The target is an anti-sigma factor antagonist from Bacillaceae: MIHFSTKEENERLEVTFEGDLDIDSTEVIGEQLLPLMGKYKSVLINFEQVPFVDSSGIGLLLDMVQTLGEAGTDVTISHVQKDVQDVFELLQIPDILGEGVVI

The starting nanobody, numbered sequentially like the target: EVQLVESGGGVVQPGRSLRLSCAASGFTIESYVMHWVRQAPGKGLEWIGNILFRGVTNYNPSLKSLVTISRDDSTNTLYLQMNSLRAEDTAIYYCARRYFGFFYPGGDPRALDYWGKGTLVTVSS

Structure prediction before any mutation:
């Protein structure tokens, strides 16, 4: 399950994820995070404290980034841990999310 | 309990305009992606459009010049304005809320978790 903290800086929202990005994260992302992030034109999501993602968690991430993009919110993802980065590369997540999203 | 109740349907003459309403309860409409979808007699579902955070709208390209989606956050109500109605616009009109948790292309009915019962619009002379 993901927990998050936020910091607003110059009309940008910085979000730090902590924990496993999995199916148990659905409610936090859909009901708390998406409405909050949708208020901003720019969002940075820090993955430094995310040690694990599964197939459900990947689906949540794709849905979140697509939804924010449709609303005109620029999303970037930073500090992806090596094990999670390996999953992203294997599944070509940076290509699916688009240029400049995963940094 | 999440509920969506459409209203404003009825019999209208060709060429007229009509505004449909969707009253939402059990959630804040501003915090969700909301859709309008219709189903003509004997046909499949047709996506009309949606409204997102900050009021951003997207439309089915074939309907874009004929419809406008808006919402009133103070009354928690979604609207569909339809202009220059024709017989082919006869359908049951639904409002629906997008489901989070699965990646679907925009407008896909499988991405919609709560639906209203629909309101019938009949365009007839």
């Amino acid at each position: 399950m993901i927990h998050f903290s936020t910091k607003e800086e110059n009309e940008r929202l910085e979000v730090t994820f902590e924990g496993d990005l999995d199916i148990d994260s659905t409610e936090v992302i859909g009901e708390q995070l998406l409405p909050l992030m949708g208020k901003y034109k720019s969002v940075l999501i820090n993955f430094e404290q995310v040690p694990f993602v599964d197939s459900s968690g990947i689906g949540l991430l794709l849905d979140m980034v697509q939804t924010l993009g449709e609303a005109g919110t620029d999303v970037t993802i930073s500090h992806v841990q090596k094990d999670v980065q390996d999953v992203f590369e294997l599944l070509q997540i940076p290509d699916i999310l688009g240029e400049g999203v995963v940094i | 309990e999440v509920q969506l109740v459409e209203s404003g349907g009825g019999v209208v003459q060709p060429g007229r305009s009509l505004r449909l309403s969707c009253a939402a309860s059990g959630f804040t409409i501003e915090s969700y992606v909301m859709h309008w979808v219709r189903q003509a007699p004997g046909k499949g579902l047709e996506w009309i459009g949606n409204i997102l955070f900050r009021g951003v709208t997207n439309y089915n390209p074939s309907l874009k010049s004929l419809v406008t989606i808006s919402r009133d956050d103070s009354t928690n109500t979604l609207y569909l304005q339809m202009n220059s109605l024709r017989a082919e616009d006869t359908a049951i009109y639904y409002c629906a809320r997008r489901y989070f948790g699965f990646f679907y292309p925009g407008g896909d009915p499988r991405a919609l978790d709560y639906w209203g019962k629909g309101t019938l619009v009949t365009v007839s002379s």

All structures and binding effects described here are predicted, and nothing has been measured.

The first variant changes the binder's S to W at position 31 and R to Y at position 54, and is expected to reduce affinity. In the parent, S31 rests on target P35, while R54 hydrogen-bonds to target T73 and the backbone of G38, Y40 and A71. Tyrosine probably cannot replace that network, but the variant has no reliable pose and neither mutation is isolated.

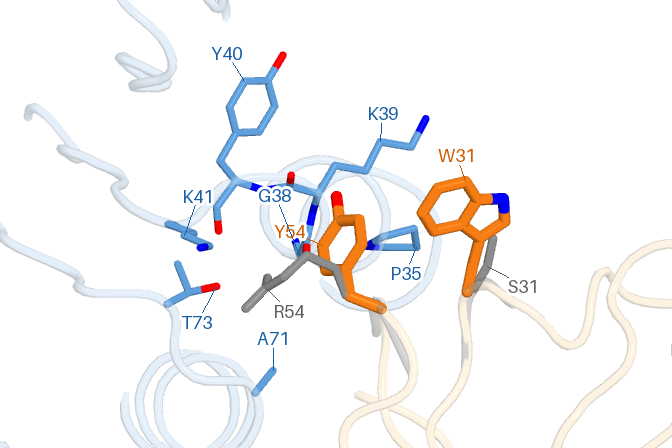
The mutations at 31 and 54 overlaid on the parent's pose, with old side chains gray, new ones orange and target residues, including P35, G38 and T73, blue. The close-ups each come from a single predicted structure, whose polar contacts are dashed; the description keeps to bonds found in a majority of the models.

Mutating F to Y at position 103 is expected to enhance affinity. This CDR3 ring keeps target Q66, trades L62 for D63 and gains a hydrogen bond to E70, a plausible benefit of the hydroxyl. Binder N50 also bonds to target E70 now. This variant becomes the parent.

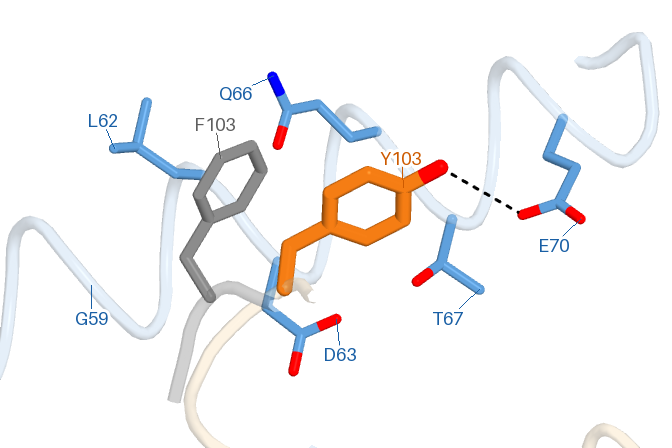
F to Y at position 103, beside target L62, D63, Q66 and E70.

Y to S at position 103 is expected to reduce affinity sharply. No dependable pose emerges. Serine keeps a hydroxyl, but presumably lacks the reach for target E70 and the surface to cover D63 and Q66.

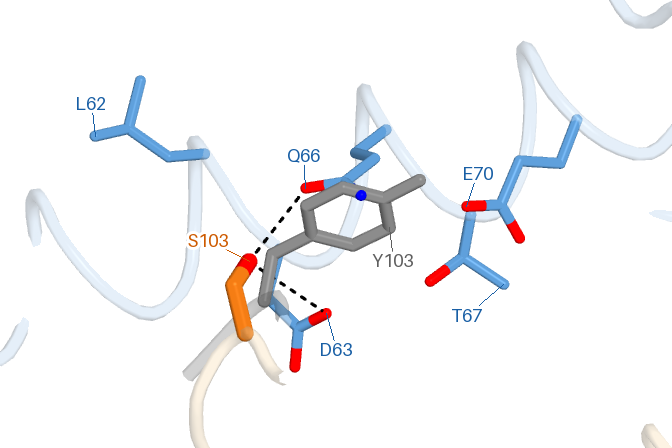
Y to S at position 103, near target D63, Q66 and E70.

Combining N to K at position 58 with Y to F at position 103 is expected to reduce affinity. Either residue at 58 only grazes target E70. F103 keeps target Q66 but loses D63 and the E70 hydrogen bond, consistent with the earlier preference for tyrosine.

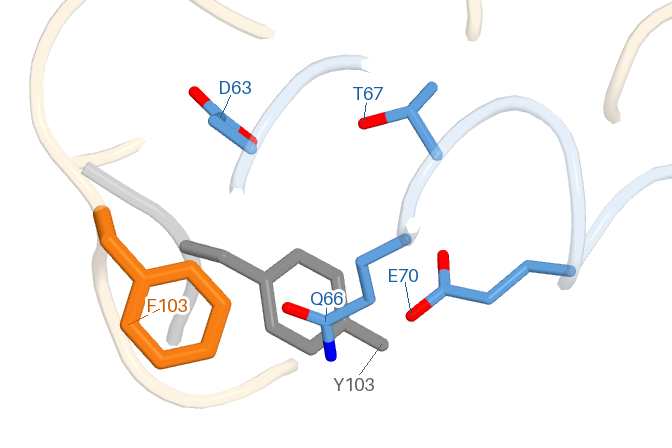
Y to F at position 103, with target D63, Q66 and E70.

L to I at position 52, in CDR2, is expected to reduce affinity. Both isomers lie against target E70 and A71, but binder N50 loses its bond to E70. Branching closer to the backbone may disturb the local fit.

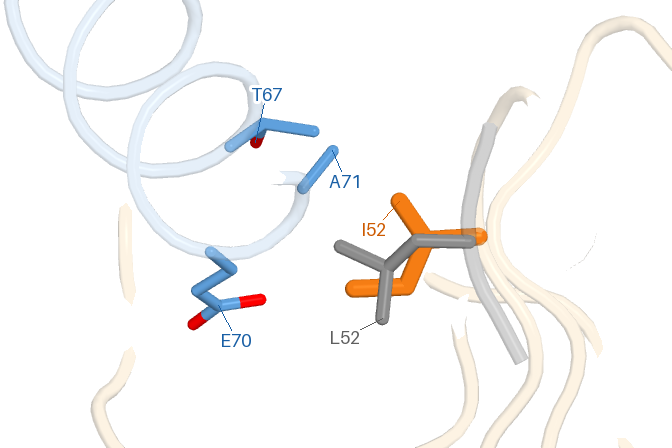
L to I at position 52, beside target E70 and A71.

With N to T at position 58 and F to H at position 100, a large reduction in affinity is expected. The parent's F100, in CDR3, nestles among target I29, G30, L34, L60, D63 and M64. Histidine may be too polar for this mostly hydrophobic patch, though the pose is uncertain and the second mutation could contribute.

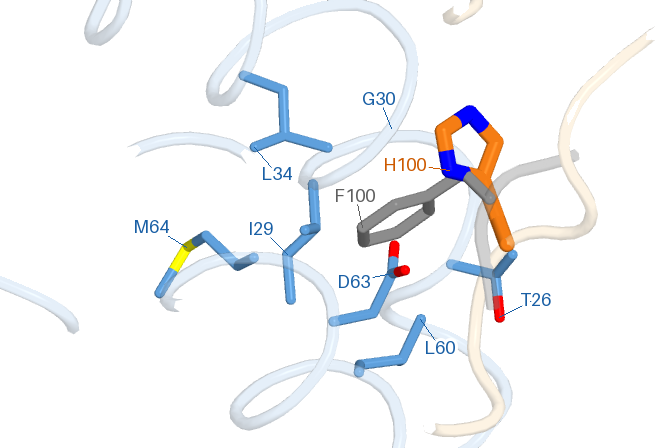
F to H at position 100, among target I29, G30, L34 and M64.

The pairing of F to K at position 53 and F to W at position 100 is expected to reduce affinity greatly. Binder F53 normally covers target L34, G38, L68 and A71. Lysine would put a charge on that nonpolar surface and tryptophan might crowd its own site, but there is no trustworthy pose to check either idea.

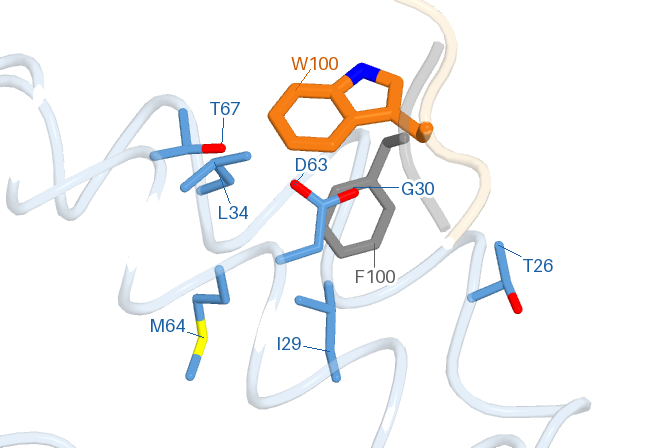
F to W at position 100, overlaid on the parent's pose near target G30, L34 and M64.

Changing S to G at position 31 and R to S at position 54 is expected to reduce affinity substantially. The variant cannot be placed reliably. Glycine offers target P35 no side chain, and serine is probably too short to span target G38, A71 and T73 as arginine does.

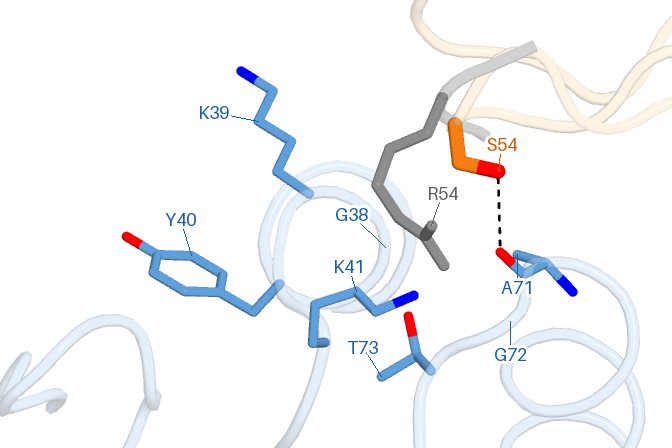
R to S at position 54, near target G38, A71 and T73.

Together, S to N at position 31 and N to K at position 50 are expected to enhance affinity. N31, in CDR1, stays against target P35, while K50 turns a hydrogen bond with target E70 into a salt bridge. Binder R98 switches from E70 to target D63 and T67. Giving each acid a positive partner may explain the gain, although neither mutation is tested alone. Both carry forward.

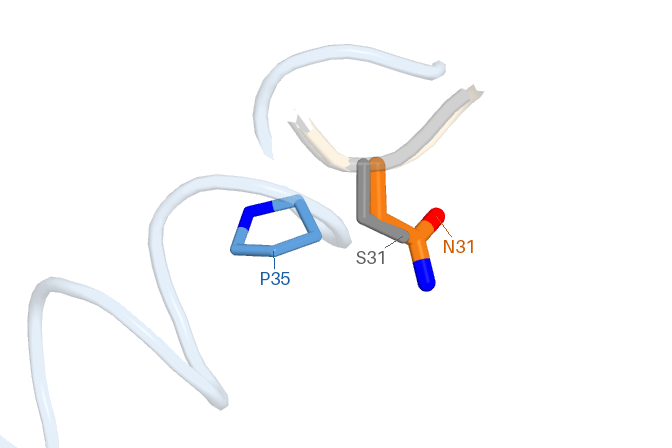
S to N at position 31, beside target P35.

R to K at position 98 plus Y to G at position 99 is expected to enhance affinity. K98 keeps the salt bridge to target D63 but loses the bond to T67. Y99 has no consistent target contact, and G99 merely brushes D63. These contacts do not explain the gain. The variant becomes the parent.

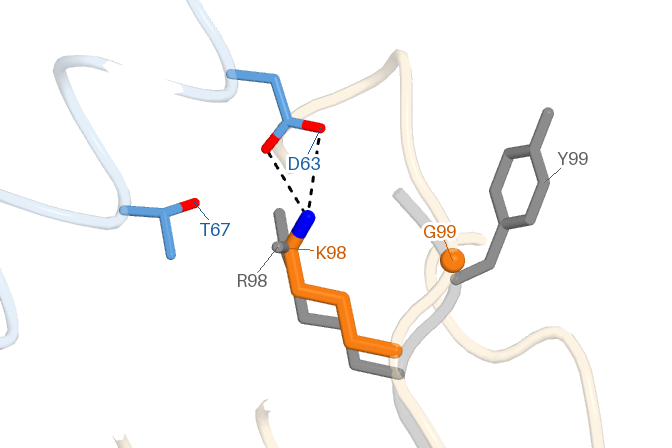
R to K at position 98 and Y to G at position 99, with target D63 and T67.

For Y to D at position 103, the expectation is reduced affinity. Aspartate touches target L62 and gives up tyrosine's contacts with D63, Q66 and E70. A short, negative side chain probably sits poorly near two acids.

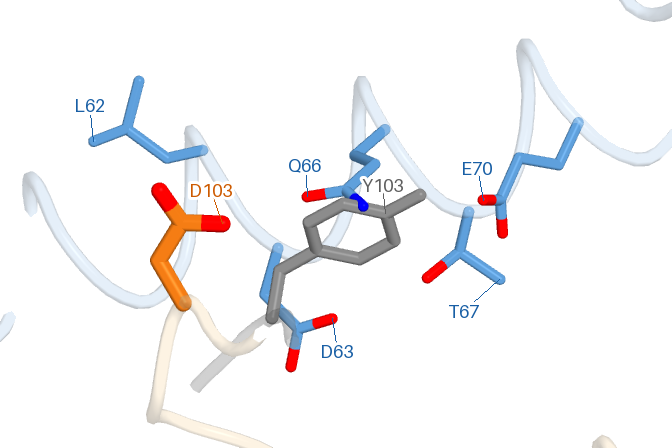
Y to D at position 103, near target L62, D63, Q66 and E70.

A variant with V to P at position 33 and R to P at position 54 is expected to reduce affinity severely. Its pose is unresolved. The parent's V33 hardly meets target T67, whereas R54 donates hydrogen bonds that proline cannot. Either proline might also distort the binder's backbone.

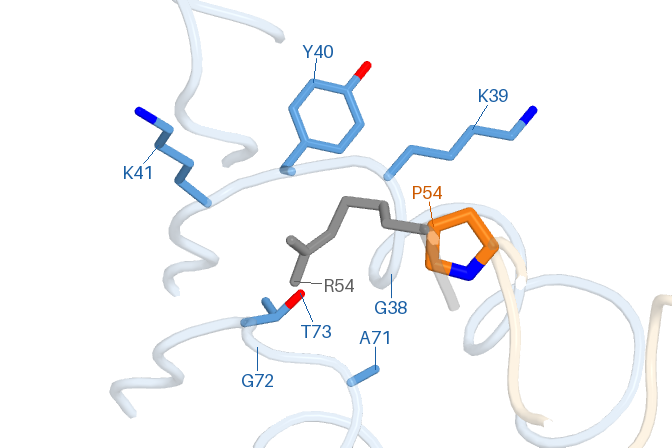
R to P at position 54, with target G38, A71 and T73.

Introducing K to Y at position 50 and F to K at position 102 is expected to reduce affinity markedly. Y50 still hydrogen-bonds to target E70 but cannot form the salt bridge, and residue 102 remains marginal to target D63. Binder F53 and Y103 also lose target L68 and D63, respectively, so the missing charge pair may be only part of the cost.

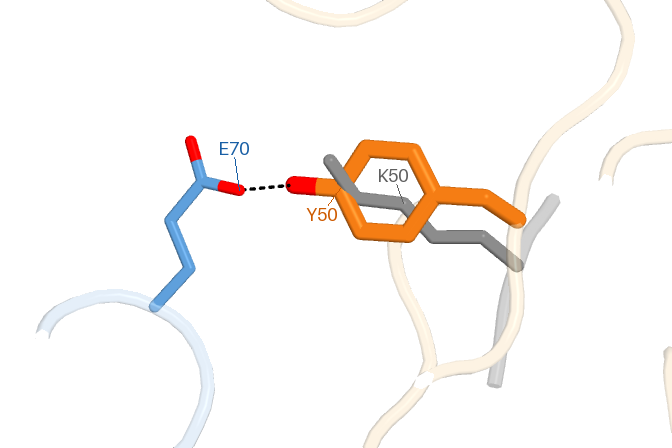
K to Y at position 50, beside target E70.

N to F at position 31 with V to Y at position 33 is expected to reduce affinity strongly. The smaller parent residues lie by target P35 and T67. Two aromatic rings may overfill this space, though no convincing pose is available to show it.

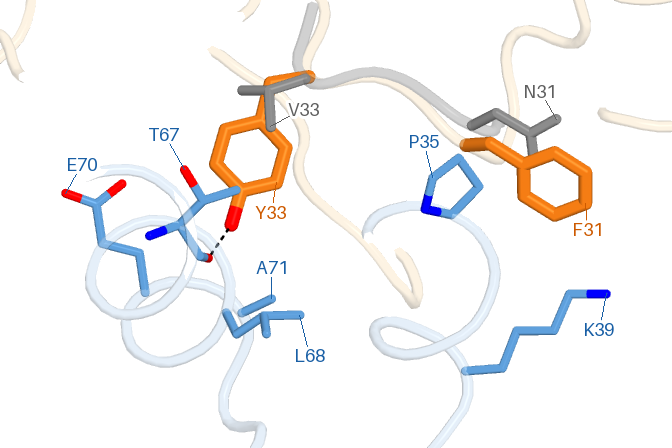
N to F at position 31 and V to Y at position 33, near target P35 and T67.

A steep reduction in affinity is expected from V to T at position 33 and G to R at position 101. Residue 33 still only skims target T67. R101 loses glycine's backbone hydrogen bond to target D63 and finds no stable partner, suggesting that loop shape matters more here than an added positive charge.

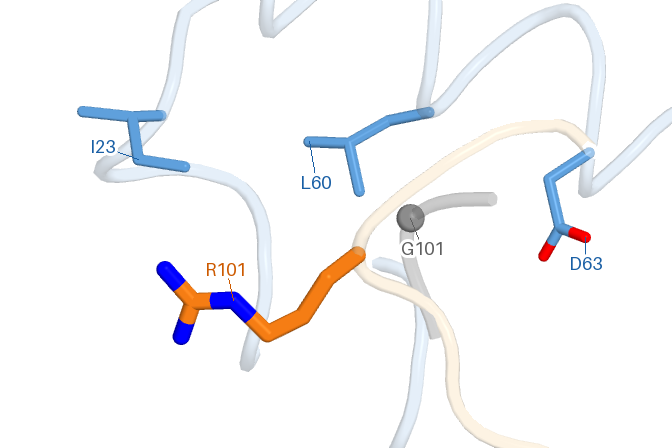
G to R at position 101, with target I23, L60 and D63.

On its own, R to D at position 54 is expected to reduce affinity greatly. Aspartate touches target A71, but the hydrogen bonds to G38, A71 and T73 vanish, and binder F53, V56 and Y103 lose packing too. The likely reason is that backbone carbonyls at these helix ends need a donor with a long reach.

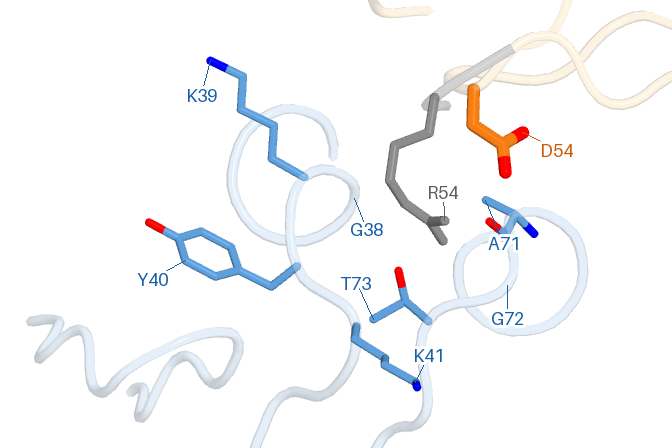
R to D at position 54, near target G38, K39, A71 and T73.

Mutating F to N at position 100 is expected to reduce affinity sharply. Contact with target G30 and L34 disappears, as does the bond from binder G101 to target D63. The ring may both cover hydrophobic surface and hold the loop in place.

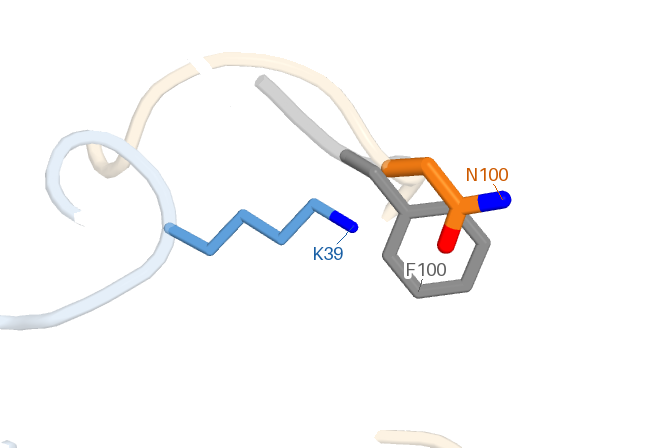
F to N at position 100, with the parent overlaid on the variant's pose and target K39 drawn.

Pairing F to Y at position 53 with G to V at position 101 is expected to reduce affinity. Y53 retains the old contacts and adds target T67, while V101 loses the backbone bond to target D63 and scarcely reaches L60. That echoes the arginine variant at 101, though neither isolates the position.

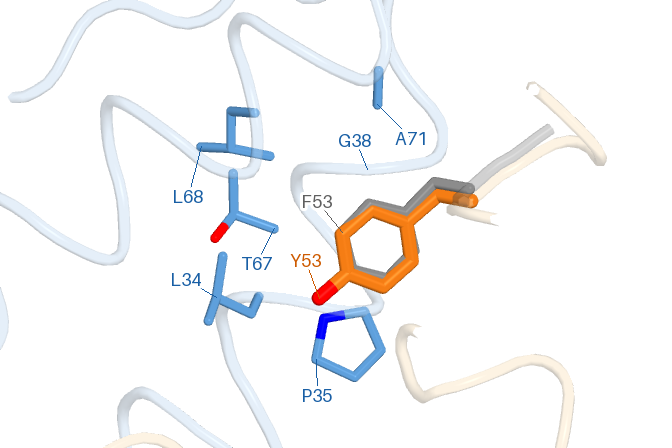
F to Y at position 53, among target L34, G38, T67, L68 and A71.

The best design overall carries N31, K50, K98, G99 and Y103, and is expected to have greatly enhanced affinity relative to the start: EVQLVESGGGVVQPGRSLRLSCAASGFTIENYVMHWVRQAPGKGLEWIGKILFRGVTNYNPSLKSLVTISRDDSTNTLYLQMNSLRAEDTAIYYCARKGFGFYYPGGDPRALDYWGKGTLVTVSS

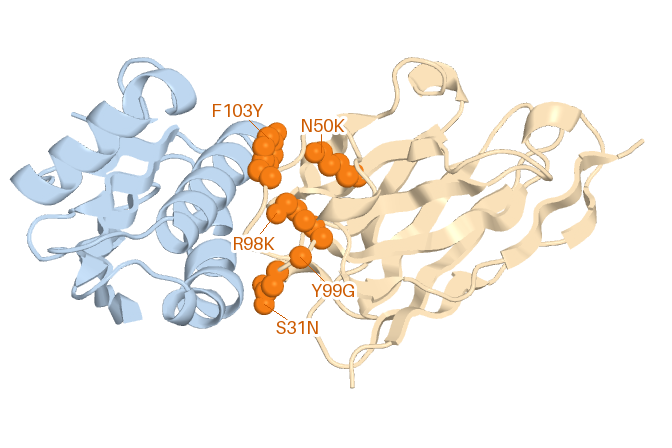
The whole final complex, with the target pale blue, the binder pale orange and side chains that differ from the start as orange spheres.

The predictions favor a binder that covers the hydrophobic surface around target L34 with phenylalanines at 53 and 100, and reaches the backbone at target G38 and A71 with arginine at 54. For the acidic helix face, they favor lysines at 50 and 98, paired with target E70 and D63, and a tyrosine at 103 that both packs and donates a hydrogen bond. Leucine is preferred over isoleucine at 52. The lysines, the glycines at 99 and 101, and modest side chains at 31 and 33 are supported only by paired mutations.

The clearest things to avoid are an acid at binder position 54, a small polar residue at 100 and loss of the ring at 103. More tentatively, the predictions also disfavor a charge at 53, bulky aromatics at 31 and 33, and replacing glycine at 101.